The starting design was a nanobody against a LuxR-family regulatory protein from an unclassified Paenibacillus; the target sequence may be just one domain of it.

Target: MLPLISDSLGLTERENEVISGILRGFSNKEMAQALFASPYTVQDHLKSIFLKTGLNSRRELIWQLHIKYSLNS

Starting nanobody: QVQLQESGGGLVQPGGSLRLSCAASGFPVEYLRMGWFRQAPGKEREFVAASPSRGGPPNYADSVKGRFTISTDNAKNTVYLQMNSLNSGDTAVYYCAAGPFLFTNFRNEKTIDYWGQGTQVTVSS

This is the structural model for those sequences.
């Protein structure tokens, strides 16, 4: 089960759905299909996510998850 | 393993200043939401300050706005709390708090994954 994404970052519901897809390992194409959107729409969401979070890549988003679970020694 | 170590606490006169430090190990602070809570004897732990998660403004409790400033030194992997114009109401154990910024909301203490051991700040009356 994925942790709840902080509401202090100003992310929209759609942006939260895109982040969750990335954390589950979905490609942009798979997310577009799941969200009934174009791959270009998913990419626009990713640009917004990166601006709001200050992260620069899918890997950095995934790293947030790793930081959380490395605390549960 | 990530650890937080506070320092800089002590005894200070009213109107005086202290700077608290919190050194983090194990992960770069630039990927963490960092902040400070405090707990006076017989009271619940309360929020004091939170660093910006990624370029947003810092957050402060109303009781410390204008007097306290949070800052971060990424090269030293350390967050600071500059405390000015101290009064007896600031006497407490101060705890450094942290978690990955994507999942950490300082309005909900239960989302915070890391806590330091605390440093005592005492403002003599």
């Amino acid at each position: 089960m994925l942790p709840l994404i902080s509401d202090s970052l100003g992310l929209t519901e759609r942006e939260n759905e895109v982040i969750s897809g990335i954390l589950r390992g979905f490609s942009n194409k798979e997310m577009a299909q799941a969200l009934f959107a174009s791959p270009y729409t998913v990419q626009d969401h990713l640009k917004s996510i990166f601006l709001k979070t200050g992260l620069n890549s899918r890997r950095e988003l995934i790293w947030q998850l790793h930081i959380k679970y490395s605390l549960n020694s | 393993q990530v650890q937080l170590q506070e320092s800089g606490g002590g005894l200070v006169q009213p109107g005086g200043s202290l700077r608290l430090s919190c050194a983090a190990s194990g992960f770069p602070v630039e990927y963490l939401r960092m902040g400070w809570f405090r707990q006076a004897p017989g009271k619940e732990r309360e929020f004091v300050a939170a660093s910006p998660s990624r370029g947003g403004p810092p957050n402060y409790a109303d009781s410390v706005k204008g007097r306290f400033t949070i800052s971060t030194d990424n090269a030293k992997n350390t967050v600071y709390l500059q405390m000015n114009s101290l009064n007896s109401g600031d006497t407490a154990v101060y705890y450094c708090a942290a978690g990955p910024f994507l999942f950490t909301n300082f309005r909900n203490e239960k989302t915070i994954d890391y806590w330091g051991q605390g440093t005592q700040v005492t403002v003599s009356s």

The nanobody leaned mainly on CDR3, whose P100, F101, L102 and F103 lay against the target's helices and N-terminal loop, around target Q64. Binder R107 and D113 formed salt bridges with target D7 and K68. In CDR1, F27 and Y31 covered target W63, while R54 of CDR2 reached target T53 and G54. Numbering is sequential along each chain and follows no antibody scheme.

All structures and outcomes here came from a prediction model and may not reflect real binding. Each trial made substitutions in the baseline, the best design up to that point.

The first trial was Y31K/D113L. Y31 had rested on target L55 and W63 and hydrogen-bonded to E60, and D113 had paired with target K68. The variant was predicted to perform far worse than the baseline. It had no reliable pose, perhaps because an aromatic contact and a salt bridge were removed together.

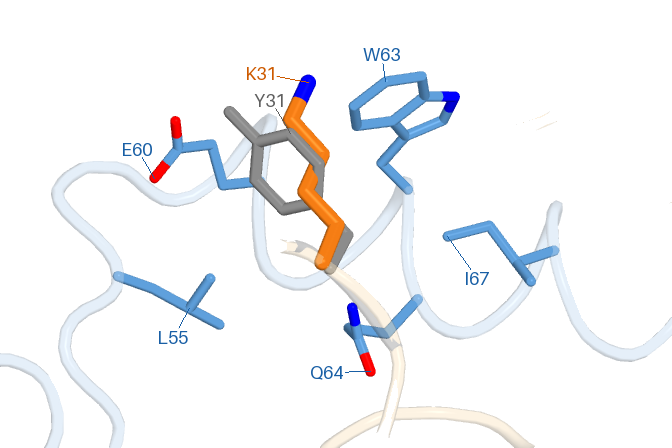
Y31K overlaid on the baseline pose near target E60 and W63, with the old side chain gray, the new one orange and target residues blue. These views use one predicted model apiece and draw its polar contacts as dashes; only those that persist from model to model count as bonds in the text.

P100L replaced the proline lying against target Q64, I67 and K68. The predicted affinity trailed that of the baseline, and the placement became uncertain. Proline restricts the backbone, so it may have been holding CDR3 in shape.

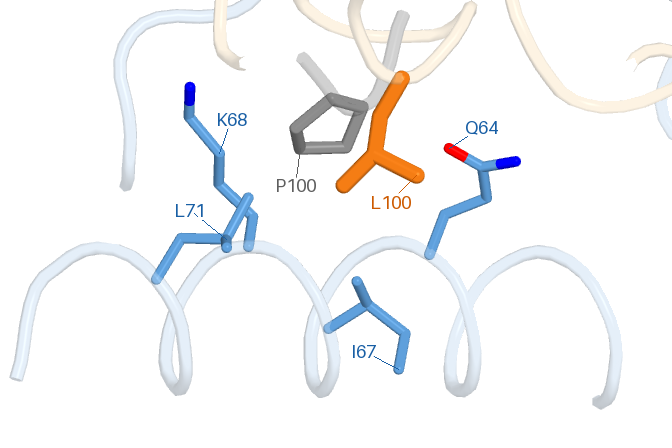
P100L beside target Q64, I67 and K68.

Y31W/F101L changed the CDR1 tyrosine again, along with a phenylalanine touching target L9, T53, L55 and Q64. The change was predicted to help binding and became the baseline. W31 gave up the hydrogen bond to target E60 but packed against E60, W63 and I67. L101 kept its packing on target L55, and both positions retained backbone hydrogen bonds to Q64. Binder L32 also reached target I67. The broader indole plausibly suited this largely nonpolar helix face, though neither substitution was tested alone.

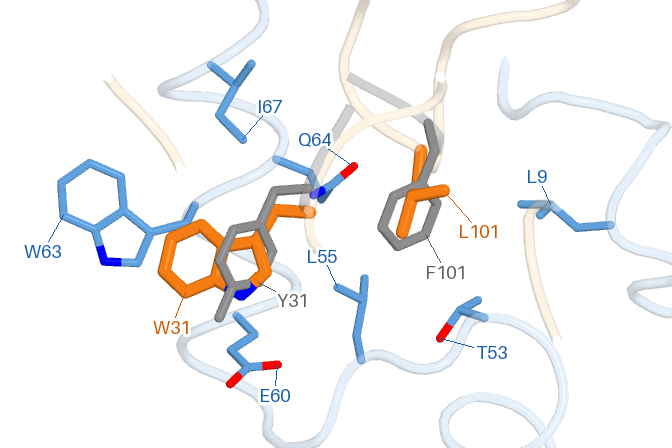
Y31W/F101L among target L55, E60, W63 and I67.

Next came L102W/T104S. L102 had nestled against target I19, L61 and Q64, and both binder residues had hydrogen-bonded to target S6 through backbone atoms. The modelled grip loosened sharply, leaving no dependable pose. Tryptophan may have been too large for the leucine's space, although T104S could have contributed.

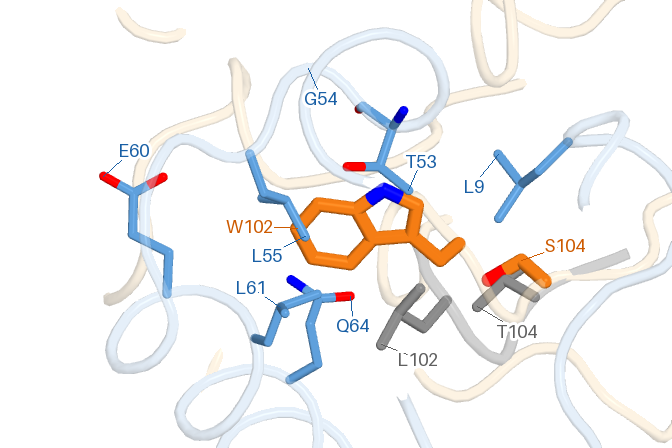
L102W/T104S overlaid on the baseline pose near target L9, L61 and Q64.

L102H/Y114F altered the same leucine and a tyrosine that hydrogen-bonded to the target backbone at I67 and S70. The binder ended up binding far worse in the prediction, without a settled placement. A polar ring in a greasy site and the loss of the tyrosine hydroxyl were both possible causes.

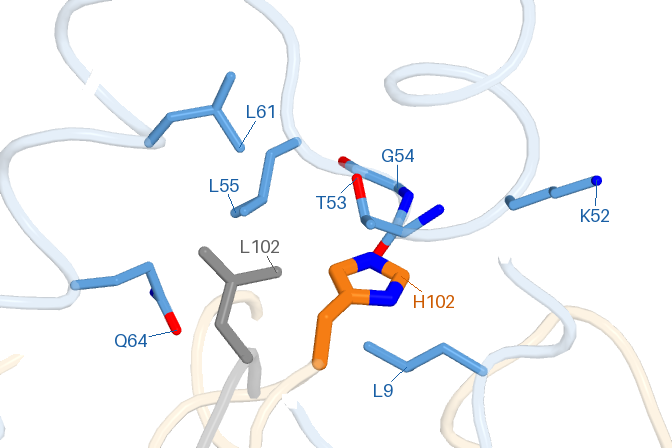
L102H overlaid on the baseline pose near target L55, L61 and Q64.

L102F changed only that leucine, with its contacts to target I19, L61 and Q64. Predicted binding went down steeply, and no convincing pose emerged. Since phenylalanine is also hydrophobic, the site probably depended on leucine's size and branched shape.

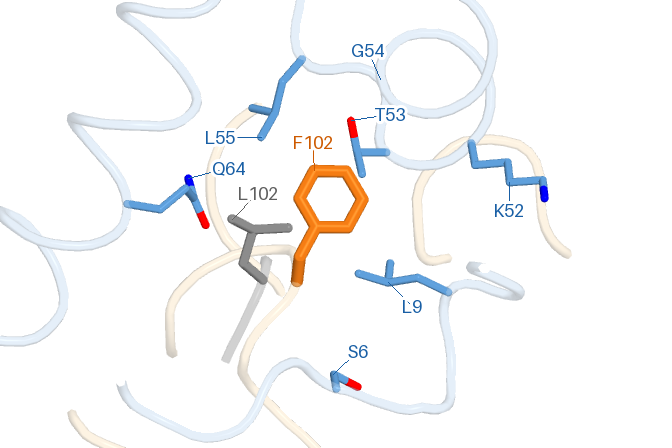
L102F overlaid on the baseline pose near target L9, L55 and Q64.

F103W/D113Y replaced a phenylalanine surrounded by target P3, I5, L23, Q64, L65 and K68, plus the aspartate paired with K68. The variant was computed to perform far worse than the baseline and could not be placed reliably. The larger ring may have crowded its pocket, and the salt bridge was no longer possible.

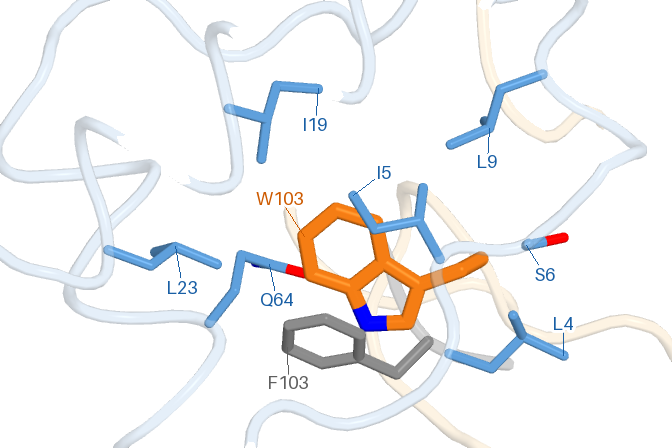
F103W overlaid on the baseline pose near target I5, L23 and Q64.

L102Y/F103Q changed both neighbors, which together covered target I5, I19, L23, L61 and L65. The expected affinity fell far short of the baseline's, with no trustworthy pose. A bulky ring at 102 and a polar amide at 103 probably matched this nonpolar surface poorly.

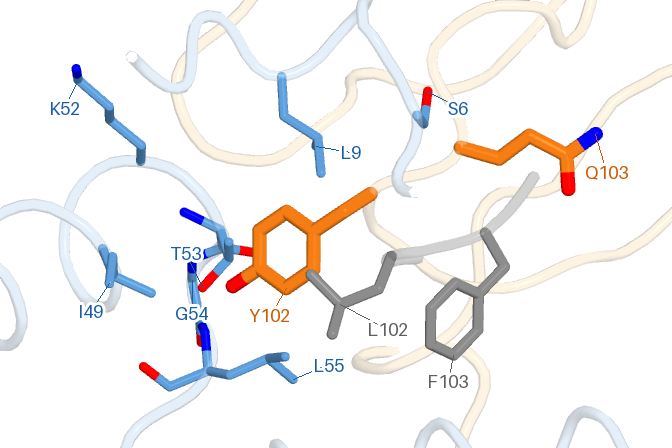
L102Y/F103Q overlaid on the baseline pose near target S6, L9 and L55.

In L101R/Y114V, the leucine had touched target L55 and the tyrosine had bonded to the target backbone at I67 and S70. The change was predicted to be about neutral for binding, and the baseline stayed. R101 hydrogen-bonded to the backbone of target T53 and kept its backbone bond to Q64, while V114 packed against target L71. The new contacts apparently offset those lost.

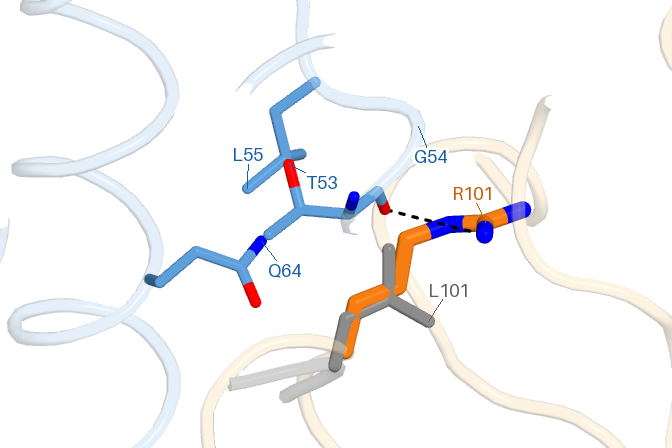
L101R beside target T53, L55 and Q64.

S53G/P100L combined a CDR2 serine that grazed target L9 with the proline against target Q64, I67 and K68. The predicted grip loosened greatly, and the pose was uncertain. P100L had already been unfavorable alone, and glycine may have added unhelpful flexibility.

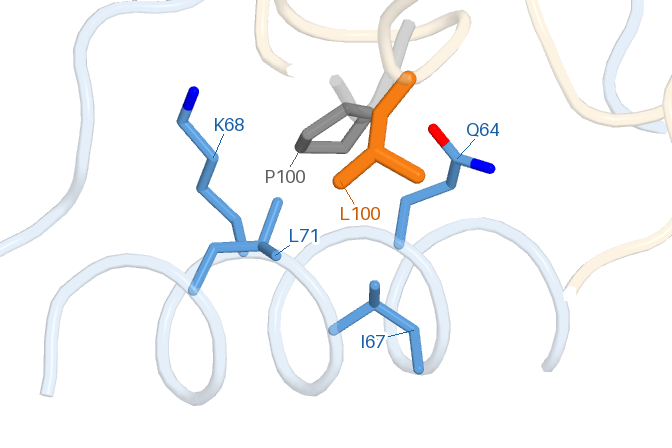
P100L beside target Q64, I67 and K68.

F103I on its own replaced the ring held among target P3, I5, L23 and L65. The binder was expected to bind far worse, and no clear pose was found. Isoleucine is nonpolar but shorter and branched near the backbone, so it probably could not fill the same space.

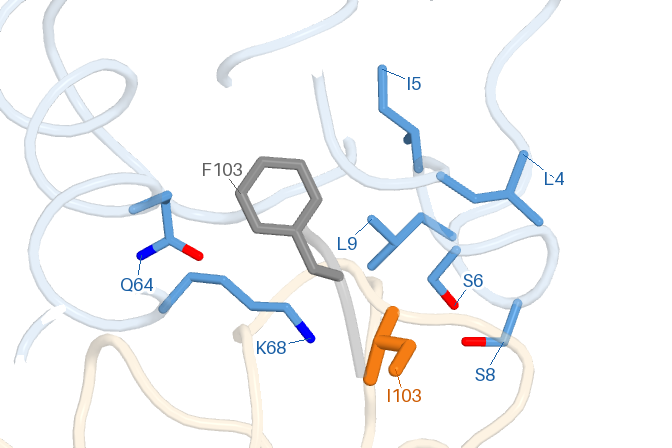
F103I overlaid on the baseline pose near target I5, Q64 and K68.

F27P/R54T changed a phenylalanine lying on target W63 and I67 and an arginine that by now only brushed target residues 51 to 54. Modelled binding stayed about level, so neither substitution was kept. P27 touched only target I67, while T54 hydrogen-bonded to the target backbone at T53 and G54. Either the loss and gain balanced, or these positions mattered little.

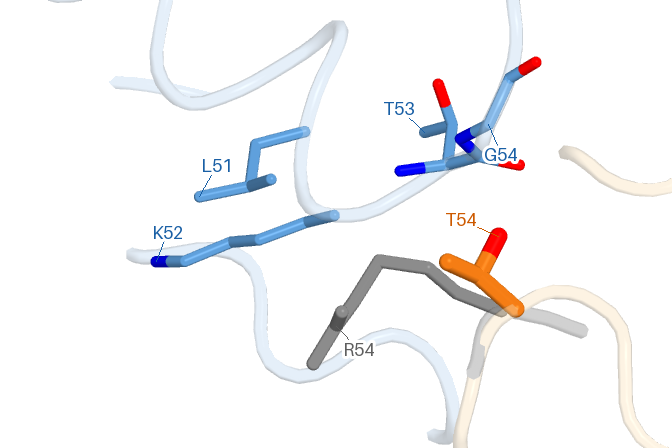
R54T beside target K52, T53 and G54.

P100E/F103V replaced two residues that both contacted target Q64 and K68. Against the target, the variant was predicted to perform far worse than the baseline, and it lacked a credible pose. Valine likely underfilled the phenylalanine's pocket, while glutamate removed proline's backbone restraint.

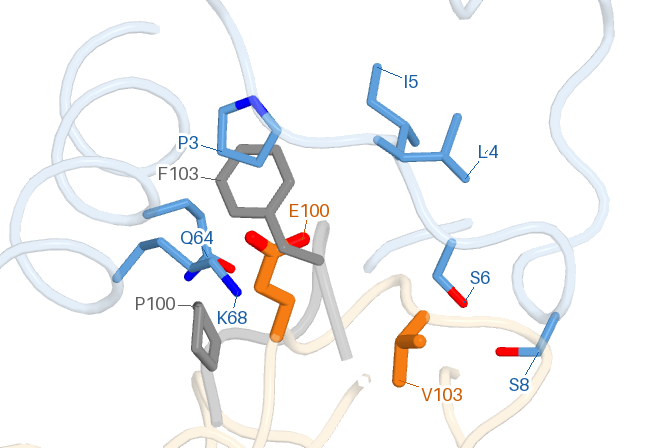
P100E/F103V overlaid on the baseline pose near target I5, Q64 and K68.

W31Y/L101K returned the residue on target E60, W63 and I67 to tyrosine and replaced the leucine on target L55. The computed affinity trailed the baseline's by a wide margin, with no reliable placement. The contacts did not readily explain so large a drop, since tyrosine at 31 and a positive charge at 101 had each been accommodated in other combinations.

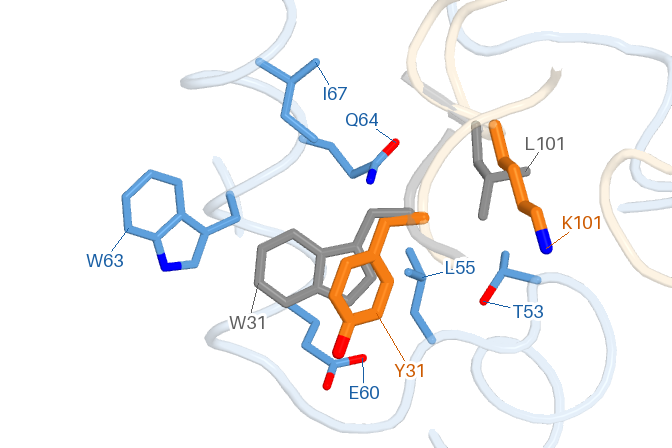
W31Y/L101K overlaid on the baseline pose near target L55, W63 and I67.

G55A/T111N involved a CDR2 glycine with no consistent target contact and a CDR3 threonine that skimmed target K68. The change was predicted to help binding and was carried forward. A55 and N111 only grazed target K52 and K68, respectively, while binder L101 gained packing against target T53. Alanine might have steadied CDR2, but these light contacts left the cause unclear.

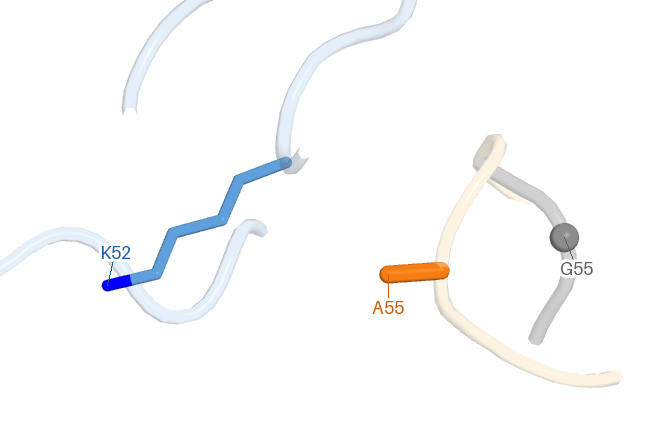
G55A beside target K52.

S53T added a methyl group to the binder serine that lightly touched target S8 and L9. The modelled grip tightened, giving a new baseline. Binder T53 hydrogen-bonded to the backbone of target S8 and packed against L9, and binder L102 gained contact with target L55. Threonine seemed to suit the spot by offering a hydroxyl to the backbone and a methyl to the leucine.

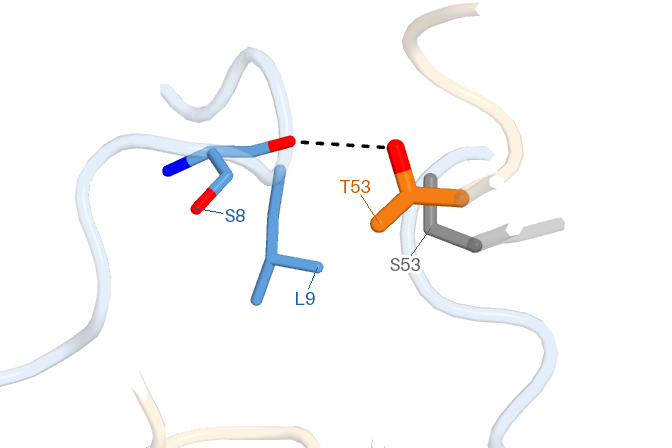
S53T beside target S8 and L9.

P100K/N105G changed the proline against target Q64, I67 and K68 and an asparagine at the fringe of target D7. The binder ended up with far worse predicted binding and no secure pose. Both substitutions could have made CDR3 floppier, and the lysine may also have been repelled by target K68.

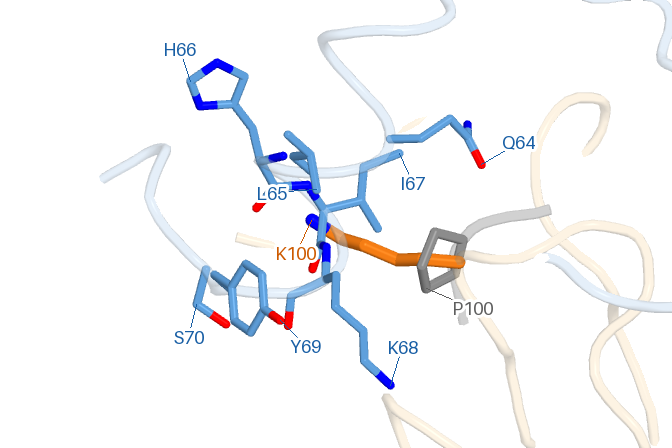
P100K overlaid on the baseline pose near target Q64, I67 and K68.

The best design overall carried Y31W/S53T/G55A/F101L/T111N. It was predicted to bind far better than the starting nanobody, with a confidently modelled interface.

Final nanobody: QVQLQESGGGLVQPGGSLRLSCAASGFPVEWLRMGWFRQAPGKEREFVAASPTRAGPPNYADSVKGRFTISTDNAKNTVYLQMNSLNSGDTAVYYCAAGPLLFTNFRNEKNIDYWGQGTQVTVSS

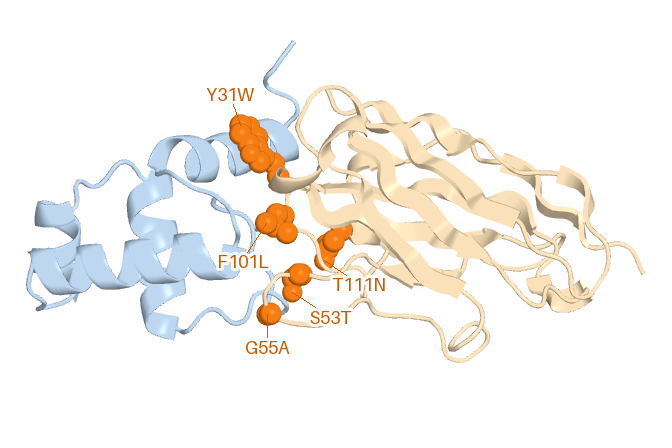
The final complex, with the target pale blue, the binder pale orange and side chains that differ from the start as orange spheres.

The predictions favored an interface built on three closely fitting CDR3 residues: proline at 100 against target I67 and K68, leucine at 102 against target I19, and phenylalanine at 103 among target P3, I5, L23 and L65. Backbone hydrogen bonds to target S6 and Q64 accompanied this packing, as did the salt bridges from binder R107 and D113 to target D7 and K68.

Around that core, the predictions favored tryptophan at 31 over target W63 and I67, together with leucine at 101, and threonine at 53 beside target S8 and L9. Alanine at 55 and asparagine at 111 were favored as a pair, while binder positions 27, 54, 101 and 114 accepted some paired changes. They argued against replacing P100, putting a ring at 102, or departing from phenylalanine at 103. Removing the charge of D113 also looked risky, although it was never tested alone.